Reading the Arginine Patch: A Nanobody on Hsp15

An arginine on a strand is the most distinctive feature of this binding site. It carries a positive charge, yet its neighbors include a glutamate, a leucine and small strand residues, so a binder must satisfy charge and greasy surface side by side. The target is Hsp15, a ribosome-associated heat shock protein from Sphingomonadales, and the binder is a nanobody. The structures and the binding outcomes below are all computed, not measured in a laboratory.

Target, Hsp15: MRLDRFLFFIRLLKSRTQAQALLDQGRTRLDGRRVEKVSEPVRVGATITLPLRGAVRVIRVVSLPHRRGPAPEARACYEELGVDDPNGAA
Starting nanobody: QVQLVETGGGLVQPGGSLKLSCAASGSTSGIILMGWYRQAPGKQRELVATMSSKGSTYSEDSVKGRFTISRDNAKNTVYLQMNSLKPEDTAVYYCNAIARGYGIRYYWGQGTQVTVSS

Predicted structure:
Amino acid sequence: MRLDRFLFFIRLLKSRTQAQALLDQGRTRLDGRRVEKVSEPVRVGATITLPLRGAVRVIRVVSLPHRRGPAPEARACYEELGVDDPNGAA
Amino acid sequence: QVQLVETGGGLVQPGGSLKLSCAASGSTSGIILMGWYRQAPGKQRELVATMSSKGSTYSEDSVKGRFTISRDNAKNTVYLQMNSLKPEDTAVYYCNAIARGYGIRYYWGQGTQVTVSS
């Protein structure tokens, strides 16, 4: 599954275009490697580090969604491992 | 900074067992995930198993039921118990840690060789 589609389907981004723009910034990591292509394949168990809204989030892929479903369905597809937020509680 | 030291690799016959250890030192309070990756000659590095700081685990389907990730109470050392080893498990095994504090940082050990040979 493409990384840009995955991020859109799990509702971390509101559109494929926003997901592609985020990934093109070059600040997203997949299993410790910098993501260079928006089409990077995502697998269950992968760790994704991505900047969102002034913080850096680290998630683990639990399942690959087949659609952009309701929020509870999307939230079940990943586990939040941690957040690095310079302006908030850790 | 975090330093990772792997131990426990070696040569083993098919069906045998090994237990890998990864000791973390330095600024370990920010660790949010520790785990194991492996890389066989000519192949890409692949995920084996990970454990979050909250204790939740993931293991690849190819090793489920045979490999178990665990940690001690200090949370600075993770283990990989590898049972029923197969020649396909032959690889360099790398410890990985992800930590927060001054940004999200990834740390890697030097790797330990596991060889399963008949």
């Amino acid at each position: 599954m493409r990384l840009d589609r995955f991020l859109f389907f799990i509702r971390l981004l509101k559109s494929r275009t926003q997901a592609q723009a985020l990934l093109d910034q070059g600040r997203t990591r997949l299993d410790g490697r910098r993501v260079e292509k928006v089409s990077e394949p995502v697998r269950v168990g992968a760790t994704i580090t991505l900047p969102l809204r002034g913080a850096v989030r680290v998630i683990r892929v639990v399942s690959l969604p087949h659609r952009r479903g309701p929020a509870p369905e999307a939230r079940a597809c990943y586990e939040e491992l941690g957040v690095d937020d310079p302006n908030g509680a850790a | 900074q975090v330093q990772l030291v792997e131990t426990g690799g070696g040569l083993v016959q098919p069906g045998g067992s090994l237990k890998l250890s990864c000791a973390a030192s330095g600024s370990t309070s920010g660790i949010i995930l520790m785990g194991w990756y492996r890389q066989a000659p000519g192949k890409q590095r692949e995920l084996v198993a990970t454990m979050s700081s909250k204790g939740s685990t993931y293991s690849e389907d190819s090793v489920k039921g045979r490999f178990t990730i665990s940690r001690d109470n200090a949370k600075n050392t993770v283990y990989l118990q590898m049972n029923s080893l197969k020649p396909e498990d032959t690889a360099v095994y790398y410890c990985n840690a992800i930590a927060r504090g001054y940004g999200i940082r990834y740390y890697w050990g030097q790797g330990t060789q596991v060889t399963v040979s008949s």

Numbering runs sequentially along each chain, so it won't match standard antibody schemes. The arginine is target Arg60. In the starting model, binder residues Thr50, Ser56 and Tyr58 from CDR2 meet it, Ile32 and Leu33 from CDR1 cover target Leu81, and CDR3 runs along the strands toward target Asp84. The starting design is the first reference; a variant replaces it only when predicted to bind better.

1. Problem: Thr50→Gln and Ser56→Asn both fall in CDR2. Thr50 hydrogen-bonds to target Arg60, and Ser56 hydrogen-bonds to Arg60 and Glu79. Describe how this variant binds the target compared with the reference. Solution: It is predicted to bind more weakly, so the reference stays. Gln50 now reaches the backbone of Gly45 and lies against Arg60, while Asn56 keeps Glu79 but gives up Arg60. That lost polar contact with the arginine may be part of the cost.

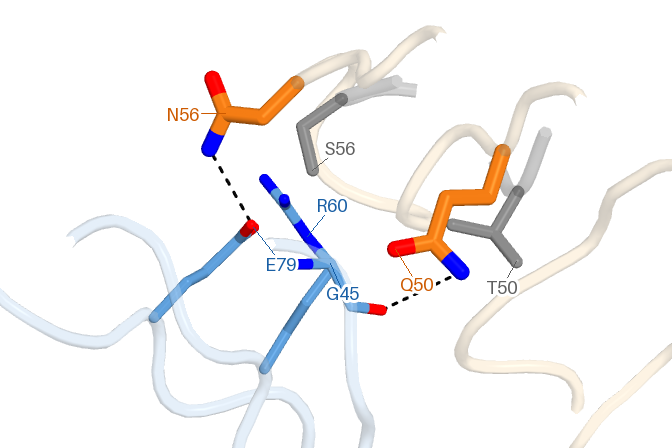
Thr50→Gln and Ser56→Asn near target Gly45, Arg60 and Glu79, with the old side chains gray, the new ones orange and the target blue. The close-ups each come from a single predicted structure, whose polar contacts are dashed; the text counts only contacts that most of the models share.

2. Problem: Leu33→Gln in CDR1 is joined by Ala99→His and Tyr102→Arg in CDR3. Leu33 covers target Leu81, Ala99 has no lasting contact, and Tyr102 only grazes Asp84. Does this set improve binding, or is it a liability? Solution: It is predicted to improve binding, and the variant becomes the reference. Gln33 still covers Leu81 and adds hydrogen bonds to Thr47 and Arg60, which suits a polar side chain. His99 and Arg102 make no steady contact of their own, but the substitutions came together, so the credit can't be divided.

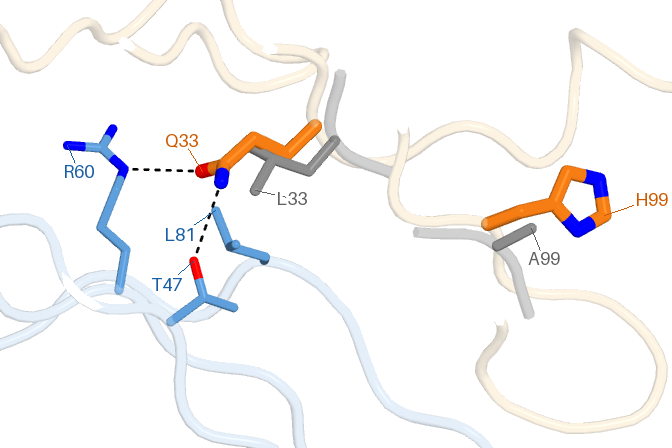
Leu33→Gln and Ala99→His, with target Thr47, Arg60 and Leu81.

3. Problem: Gln33→Arg, Ser56→Ile and Thr57→Asp change the surface facing the arginine. Gln33 bonds to target Thr47 and Arg60, Ser56 bonds to Arg60 and Glu79, and Thr57 merely brushes Arg60. Will they let the binder engage the target more strongly? Solution: No, far less strongly by prediction, and the reference stands. The model no longer settles on a credible binding arrangement, so there are no new contacts to read. Placing Arg33 near Arg60 probably sets like charges against each other, though the partner substitutions may matter too.

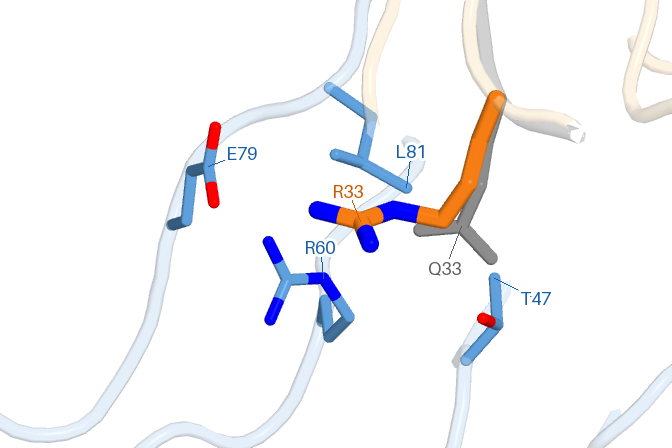
Gln33→Arg, laid onto the earlier design's pose, near target Thr47, Arg60, Glu79 and Leu81.

4. Problem: Tyr106→Gln is a lone substitution near the end of CDR3. Tyr106 lies against target Arg29, Asp31 and Gly32 and hydrogen-bonds to Thr49. Is it tolerated without loss of affinity? Solution: No, a large loss is predicted, and the reference is kept. The binding arrangement becomes too uncertain to interpret. Glutamine is polar but has no aromatic ring, which is likely what this spot misses.

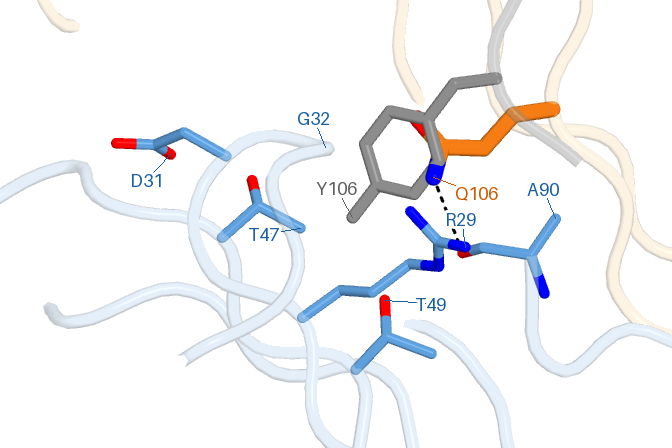
Tyr106→Gln near target Arg29, Asp31, Gly32, Thr47, Thr49 and Ala90.

5. Problem: Ser52→Ala and Tyr58→Thr both trim CDR2. Ser52 hydrogen-bonds to target Glu79; Tyr58 bonds to the backbone of Val44 and covers Val44 and Gly45. Describe how this variant binds compared with the reference. Solution: It is predicted to bind about as well, so the reference is unchanged. Ala52 has only glancing contacts, while Thr58 rests on Gly45 and Arg60. Elsewhere, binder Ile98 gains contact with Val58 and Tyr106 with Thr49, which may offset what CDR2 loses.

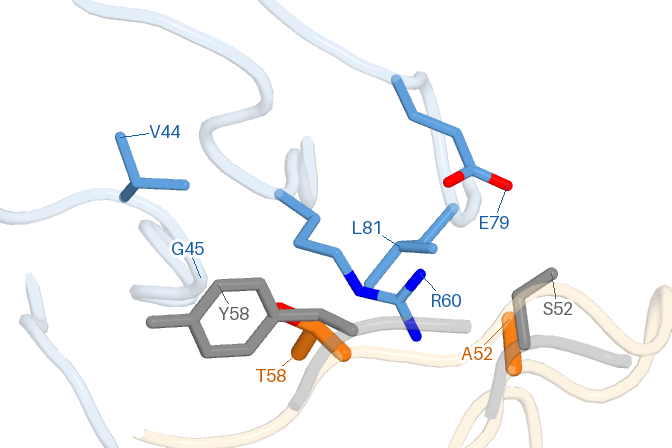
Tyr58→Thr and Ser52→Ala near target Val44, Gly45, Arg60, Glu79 and Leu81.

6. Problem: Arg105→Pro changes a CDR3 residue that has no steady contact with the target. Does it improve binding, or is it a liability? Solution: It is predicted to improve binding, and the variant becomes the new reference. Pro105 rests on target Ala90, a plausible match between small nonpolar groups. The backbones of binder Arg100 and Arg102 now bond to the backbone of Asp85, and that of Gly103 bonds to Arg29. Some contacts go, including Gln33 with Thr47 and the Ser56 backbone with Arg60, but the predicted balance is favorable.

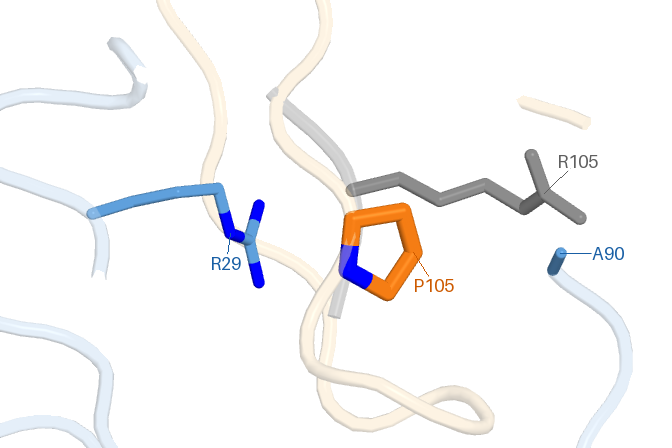
Arg105→Pro near target Arg29 and Ala90.

7. Problem: Ser56→Gln, Tyr58→Trp and Gly101→Asn enlarge CDR2 and CDR3 side chains. Ser56 bonds to target Glu79, Tyr58 bonds to the backbone of Val44 and covers Val44 and Gly45, and Gly101 lightly touches the loop from Asp84 to Ala89. Will they let the binder engage the target more strongly? Solution: No, far less strongly by prediction; the reference remains. The binder adopts a different pose, with Trp58 against Arg60 and Leu81, Gln56 just grazing Gly82, and Asn101 free of steady contact. Added bulk may force the shift, but no single substitution can be blamed.

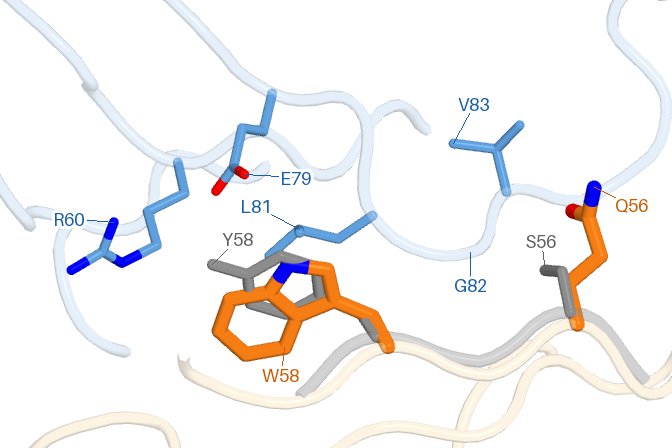
Tyr58→Trp and Ser56→Gln, with the old binder laid onto the new pose, near target Arg60, Glu79, Leu81, Gly82 and Val83.

8. Problem: Ile32→Trp and Ser56→His are tried together. Ile32 covers target Leu81, and Ser56 hydrogen-bonds to Glu79. Is the pair tolerated without loss of affinity? Solution: No, the predicted loss is large, and the reference holds. Locally the contacts look richer: Trp32 spreads over Val58, Leu81, Gly82 and Val83, and His56 keeps Glu79. But the backbone bonds from Arg100 and Arg102 to Asp85 vanish, perhaps because the large Trp32 shifts the binder.

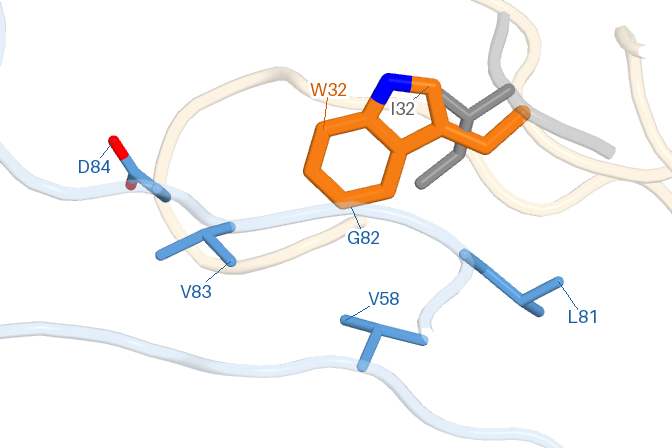
Ile32→Trp near target Val58, Leu81, Gly82, Val83 and Asp84.

9. Problem: His99→Tyr and Gly103→Ser sit in CDR3. His99 only skims target Ala89, while the backbone of Gly103 bonds to Arg29 and Asp84. Describe how this variant binds compared with the reference. Solution: It is predicted to bind far more weakly, so it is not carried forward. Tyr99 finds no steady contact, and the Ser103 backbone keeps Arg29 but loses Asp84. Contacts with Asp85 and Ala90 also disappear. A side chain at 103 may crowd this stretch, though Tyr99 could contribute.

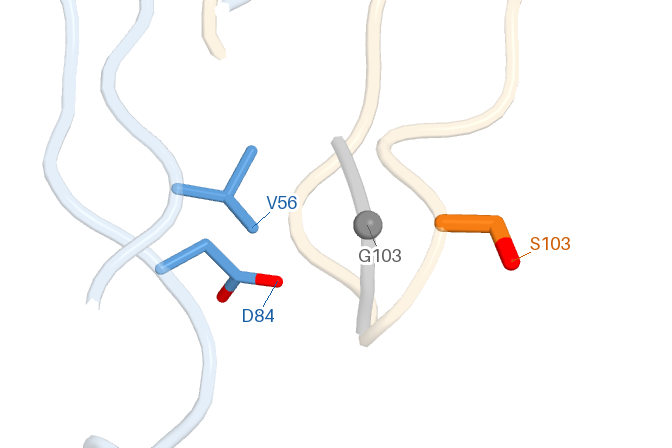
Gly103→Ser near target Val56 and Asp84.

10. Problem: Thr50→Gln returns, now with Gly101→Thr. Thr50 barely meets target Arg60 in the current reference, and Gly101 grazes Asp84, Asp85, Gly88 and Ala89. Does the pair improve binding, or is it a liability? Solution: It is predicted to be a serious liability, and the reference stays. Gln50 bonds to Thr47 and to the backbone of Gly45 and lies against Arg60, yet Thr101 touches only Asp84 in passing. Tyr37 loses Asp31, and Arg102 loses its backbone bond to Asp85. Those losses may outweigh the polar gains.

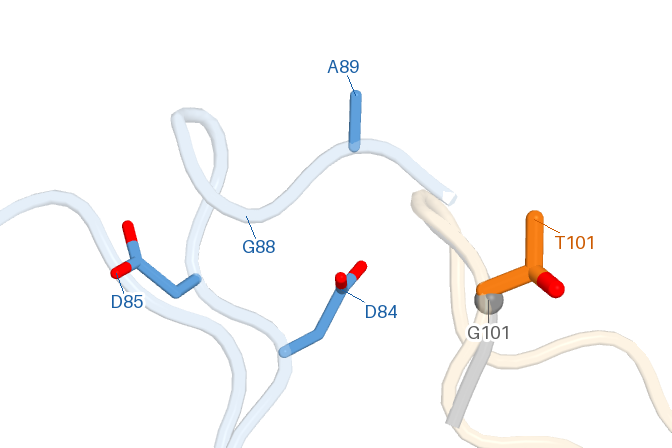
Gly101→Thr near target Asp84, Asp85, Gly88 and Ala89.

11. Problem: Tyr58→Ser and Ile98→Leu pair a polar trim with a subtle aliphatic swap. Tyr58 bonds to the backbone of target Val44 and covers Val44 and Gly45; Ile98 rests on Thr47. Will they let the binder engage the target more strongly? Solution: No, less strongly by prediction, and the reference is retained. Ser58 moves to Arg60, and Leu98 keeps Thr47. Losing the Val44 bond is not a sufficient explanation, since Thr58 lost it too in a variant predicted to be neutral. Here the backbone bonds from Gly103 and Ile104 to Arg29 also go, which may matter more.

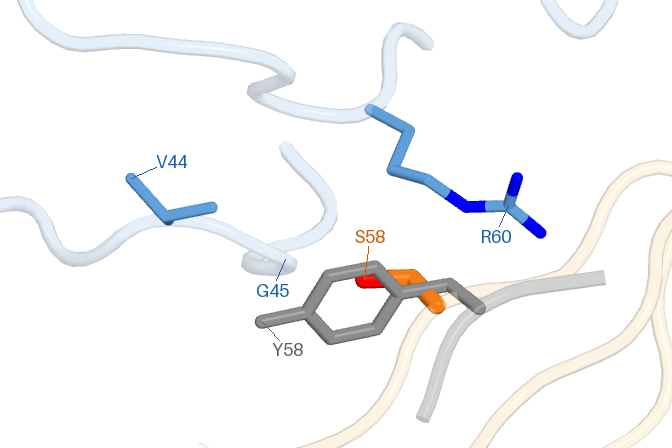
Tyr58→Ser near target Val44, Gly45 and Arg60.

12. Problem: Tyr58→Phe, Gly101→Asn and Gly103→Glu are combined. Tyr58 has the same Val44 and Gly45 contacts, Gly101 lightly touches the Asp84 to Ala89 loop, and the Gly103 backbone bonds to target Arg29 and Asp84. Is this set tolerated without loss of affinity? Solution: No, affinity is predicted to fall sharply; the reference stands. Phe58 still covers Val44 and Gly45 but lacks the hydroxyl and its bond. Asn101 only brushes Gly88 and Ala89, and Glu103 has no steady contact. Negative Glu103 near Asp84 is a likely problem, though not an isolated one.

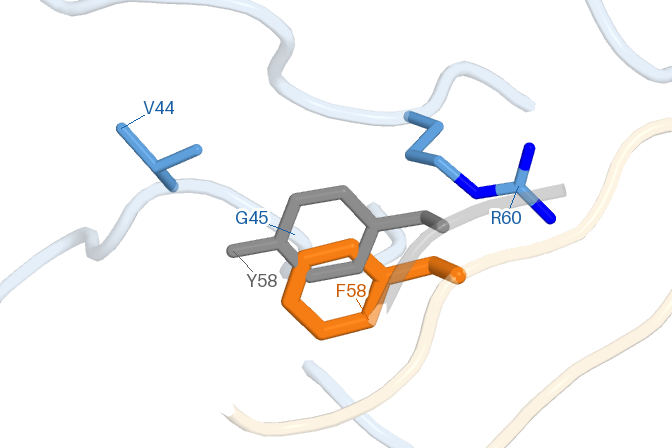
Tyr58→Phe near target Val44, Gly45 and Arg60.

13. Problem: Gln33→Leu, Arg100→Glu and Ile104→Lys alter polarity and charge. Gln33 has light contact with target Thr47, Arg60 and Leu81, the Arg100 backbone bonds to that of Asp85, and Ile104 nestles against Thr49, Val56, Val58 and Asp84. Describe how this variant binds compared with the reference. Solution: It is predicted to bind far more weakly, and the reference remains. No dependable binding arrangement emerges. A charged Lys104 is probably a poor replacement beside the valines, but the other changes may also hurt.

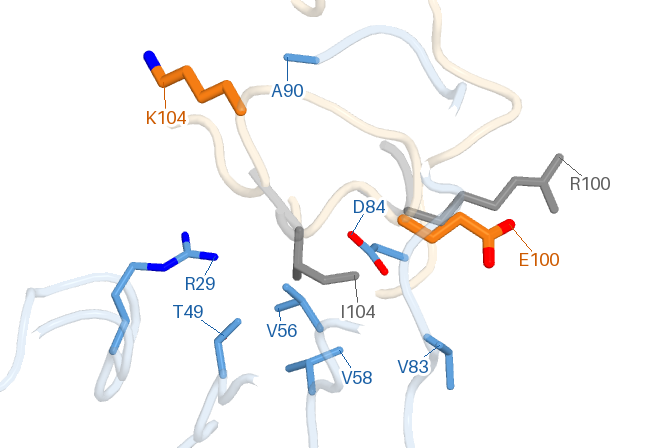
Ile104→Lys and Arg100→Glu, laid onto the earlier design's pose, near target Arg29, Thr49, Val56, Val58, Val83, Asp84 and Ala90.

14. Problem: Ile32→Leu and Arg100→Lys are both conservative. Ile32 covers target Leu81, and the Arg100 backbone bonds to that of Asp85. Does the pair improve binding, or is it a liability? Solution: It is predicted to improve binding, and this variant becomes the reference. Leu32 keeps Leu81 and adds Gly82, while Lys100 preserves both the positive charge and the backbone bond. Ser52 regains Glu79, and Ile98 reaches Val58. Keeping the chemistry of both positions likely helps, but the pair is not separated.

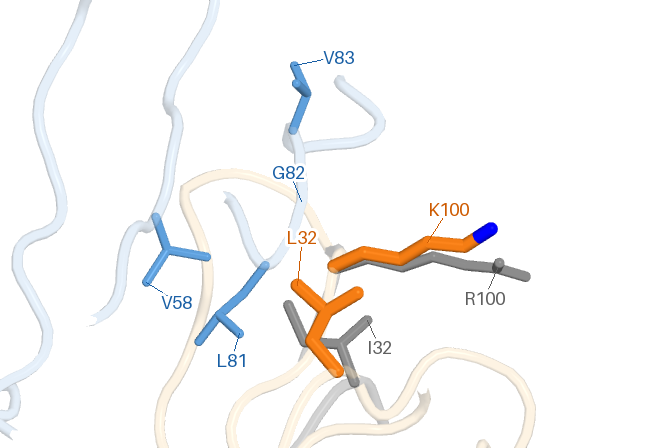
Ile32→Leu and Arg100→Lys near target Val58, Leu81, Gly82 and Val83.

15. Problem: Lys100→Leu and Gly103→Pro change CDR3. The Lys100 backbone bonds to that of target Asp85, and the Gly103 backbone bonds to Arg29 and Asp84. Will they let the binder engage the target more strongly? Solution: No, far less strongly by prediction, so the reference is kept. Leu100 lies against Asp84 without the Asp85 bond, and Pro103 merely grazes Arg29. Exchanging a positive side chain for a greasy one beside an aspartate is a likely mismatch, with Pro103 a possible second cause.

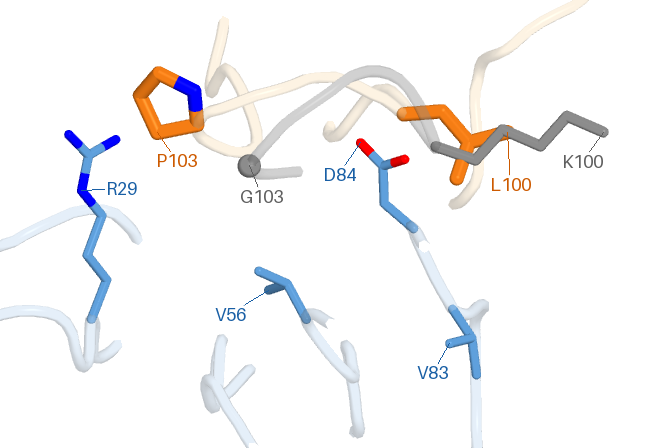
Lys100→Leu and Gly103→Pro near target Arg29, Val56, Val83 and Asp84.

16. Problem: Leu32→Asn and Lys100→Tyr revisit both positions. Leu32 covers target Leu81 and Gly82, and the Lys100 backbone bonds to that of Asp85. Is the pair tolerated without loss of affinity? Solution: No, a severe loss is predicted, and the reference holds. The modelled complex is too uncertain to read. Polar Asn32 probably suits Leu81 poorly, though Tyr100, which removes a positive charge, may share the blame.

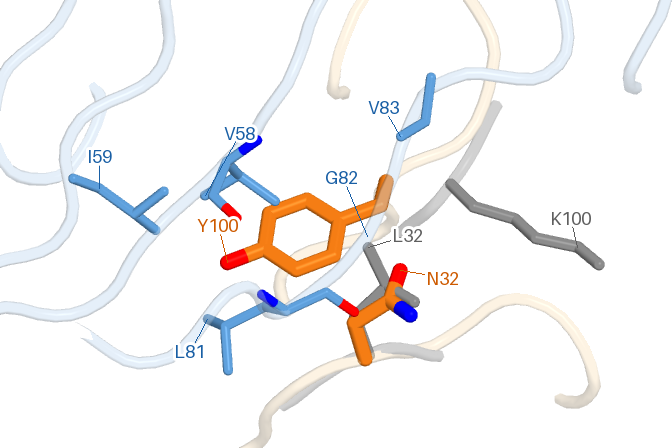
Leu32→Asn and Lys100→Tyr, laid onto the earlier design's pose, near target Val58, Ile59, Leu81, Gly82 and Val83.

17. Problem: Tyr106→Gly stands alone. Tyr106 lies against target Arg29, Asp31, Gly32 and Thr49 and hydrogen-bonds to Thr47. Describe how this variant binds compared with the reference. Solution: It is predicted to bind far more weakly, leaving the reference in place. Again the model finds no trustworthy arrangement. Glycine has no side chain to replace the tyrosine's ring or hydroxyl, the likely reason.

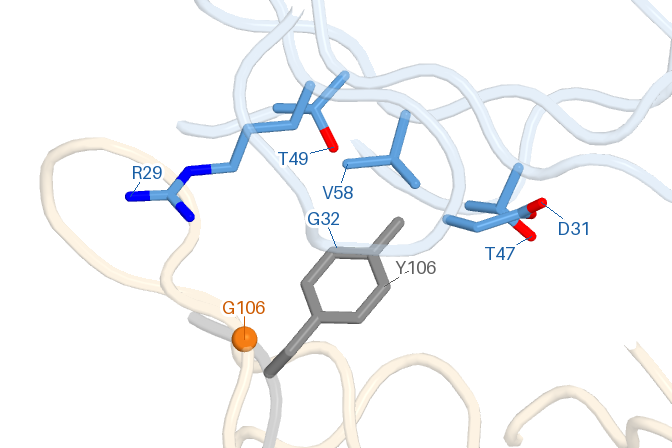
Tyr106→Gly near target Arg29, Asp31, Gly32, Thr47, Thr49 and Val58.

18. Problem: Gly101→Tyr and Tyr106→Ile place an aromatic at one CDR3 position and remove one from another. Gly101 skims target Asp84, Asp85, Gly88 and Ala89; Tyr106 has the contacts just described. Does the pair improve binding, or is it a liability? Solution: It is predicted to be a major liability, and the reference is unchanged. Tyr101 covers Gly88, Ala89 and Ala90 and bonds to the Ala89 backbone, but Ile106 keeps only Arg29. Greasy bulk without a ring or hydroxyl probably cannot replace Tyr106.

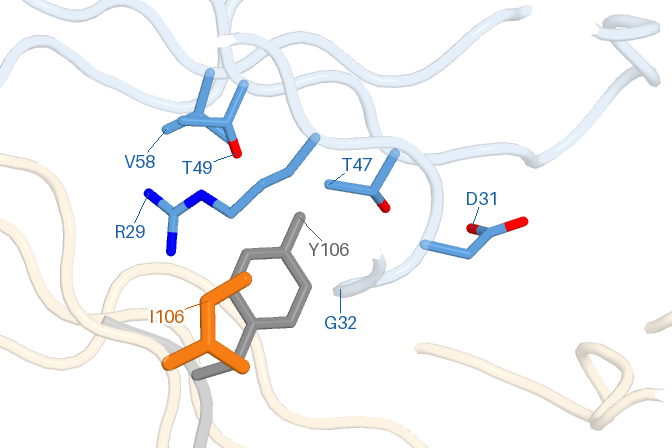
Tyr106→Ile near target Arg29, Asp31, Gly32, Thr47, Thr49 and Val58.

The best design overall is therefore the variant with Leu32 and Lys100, which also carries Gln33, His99, Arg102 and Pro105. It is predicted to bind far more tightly than the starting nanobody.

Final nanobody: QVQLVETGGGLVQPGGSLKLSCAASGSTSGILQMGWYRQAPGKQRELVATMSSKGSTYSEDSVKGRFTISRDNAKNTVYLQMNSLKPEDTAVYYCNAIHKGRGIPYYWGQGTQVTVSS

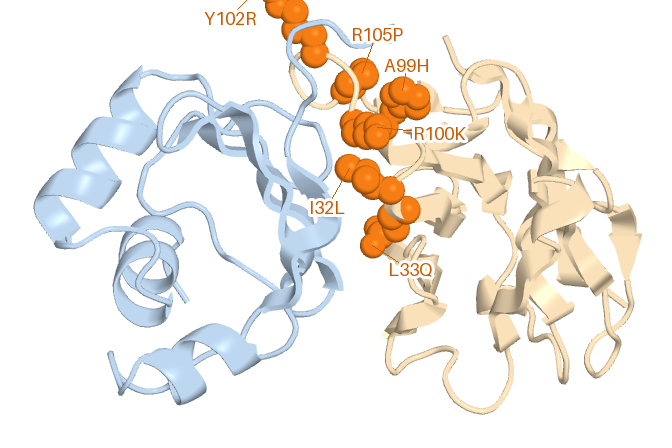
The whole final complex, with the target pale blue, the binder pale orange and the side chains that differ from the start shown as orange spheres.

What does this target want from a binder? The predictions most clearly favor tyrosine at 106, where Gln and Gly each fail alone and Ile fails alongside Tyr101. They also favor proline at 105, tested by itself, against target Ala90.

Other lessons are less certain because substitutions came together. Position 32 appears to want a mid-sized aliphatic side chain over Leu81, not Trp or Asn. Position 33 appears to suit neutral, polar Gln near Arg60, and position 104 a greasy side chain against the valines. At 100, a positive residue looks preferable to Glu, Leu or Tyr. Ser56 is worth keeping, as is glycine at 101 and 103, since every variant that changed them is predicted to lose. Tyr58 is the best choice seen, though Thr was tolerated beside Ala52.

Above all, avoid judging a substitution by its local contacts alone. Trp32, Gln50 and Tyr101 all gain contacts in variants predicted to bind worse. The predictions favor gains that leave the rest of the interface, especially CDR3, in place.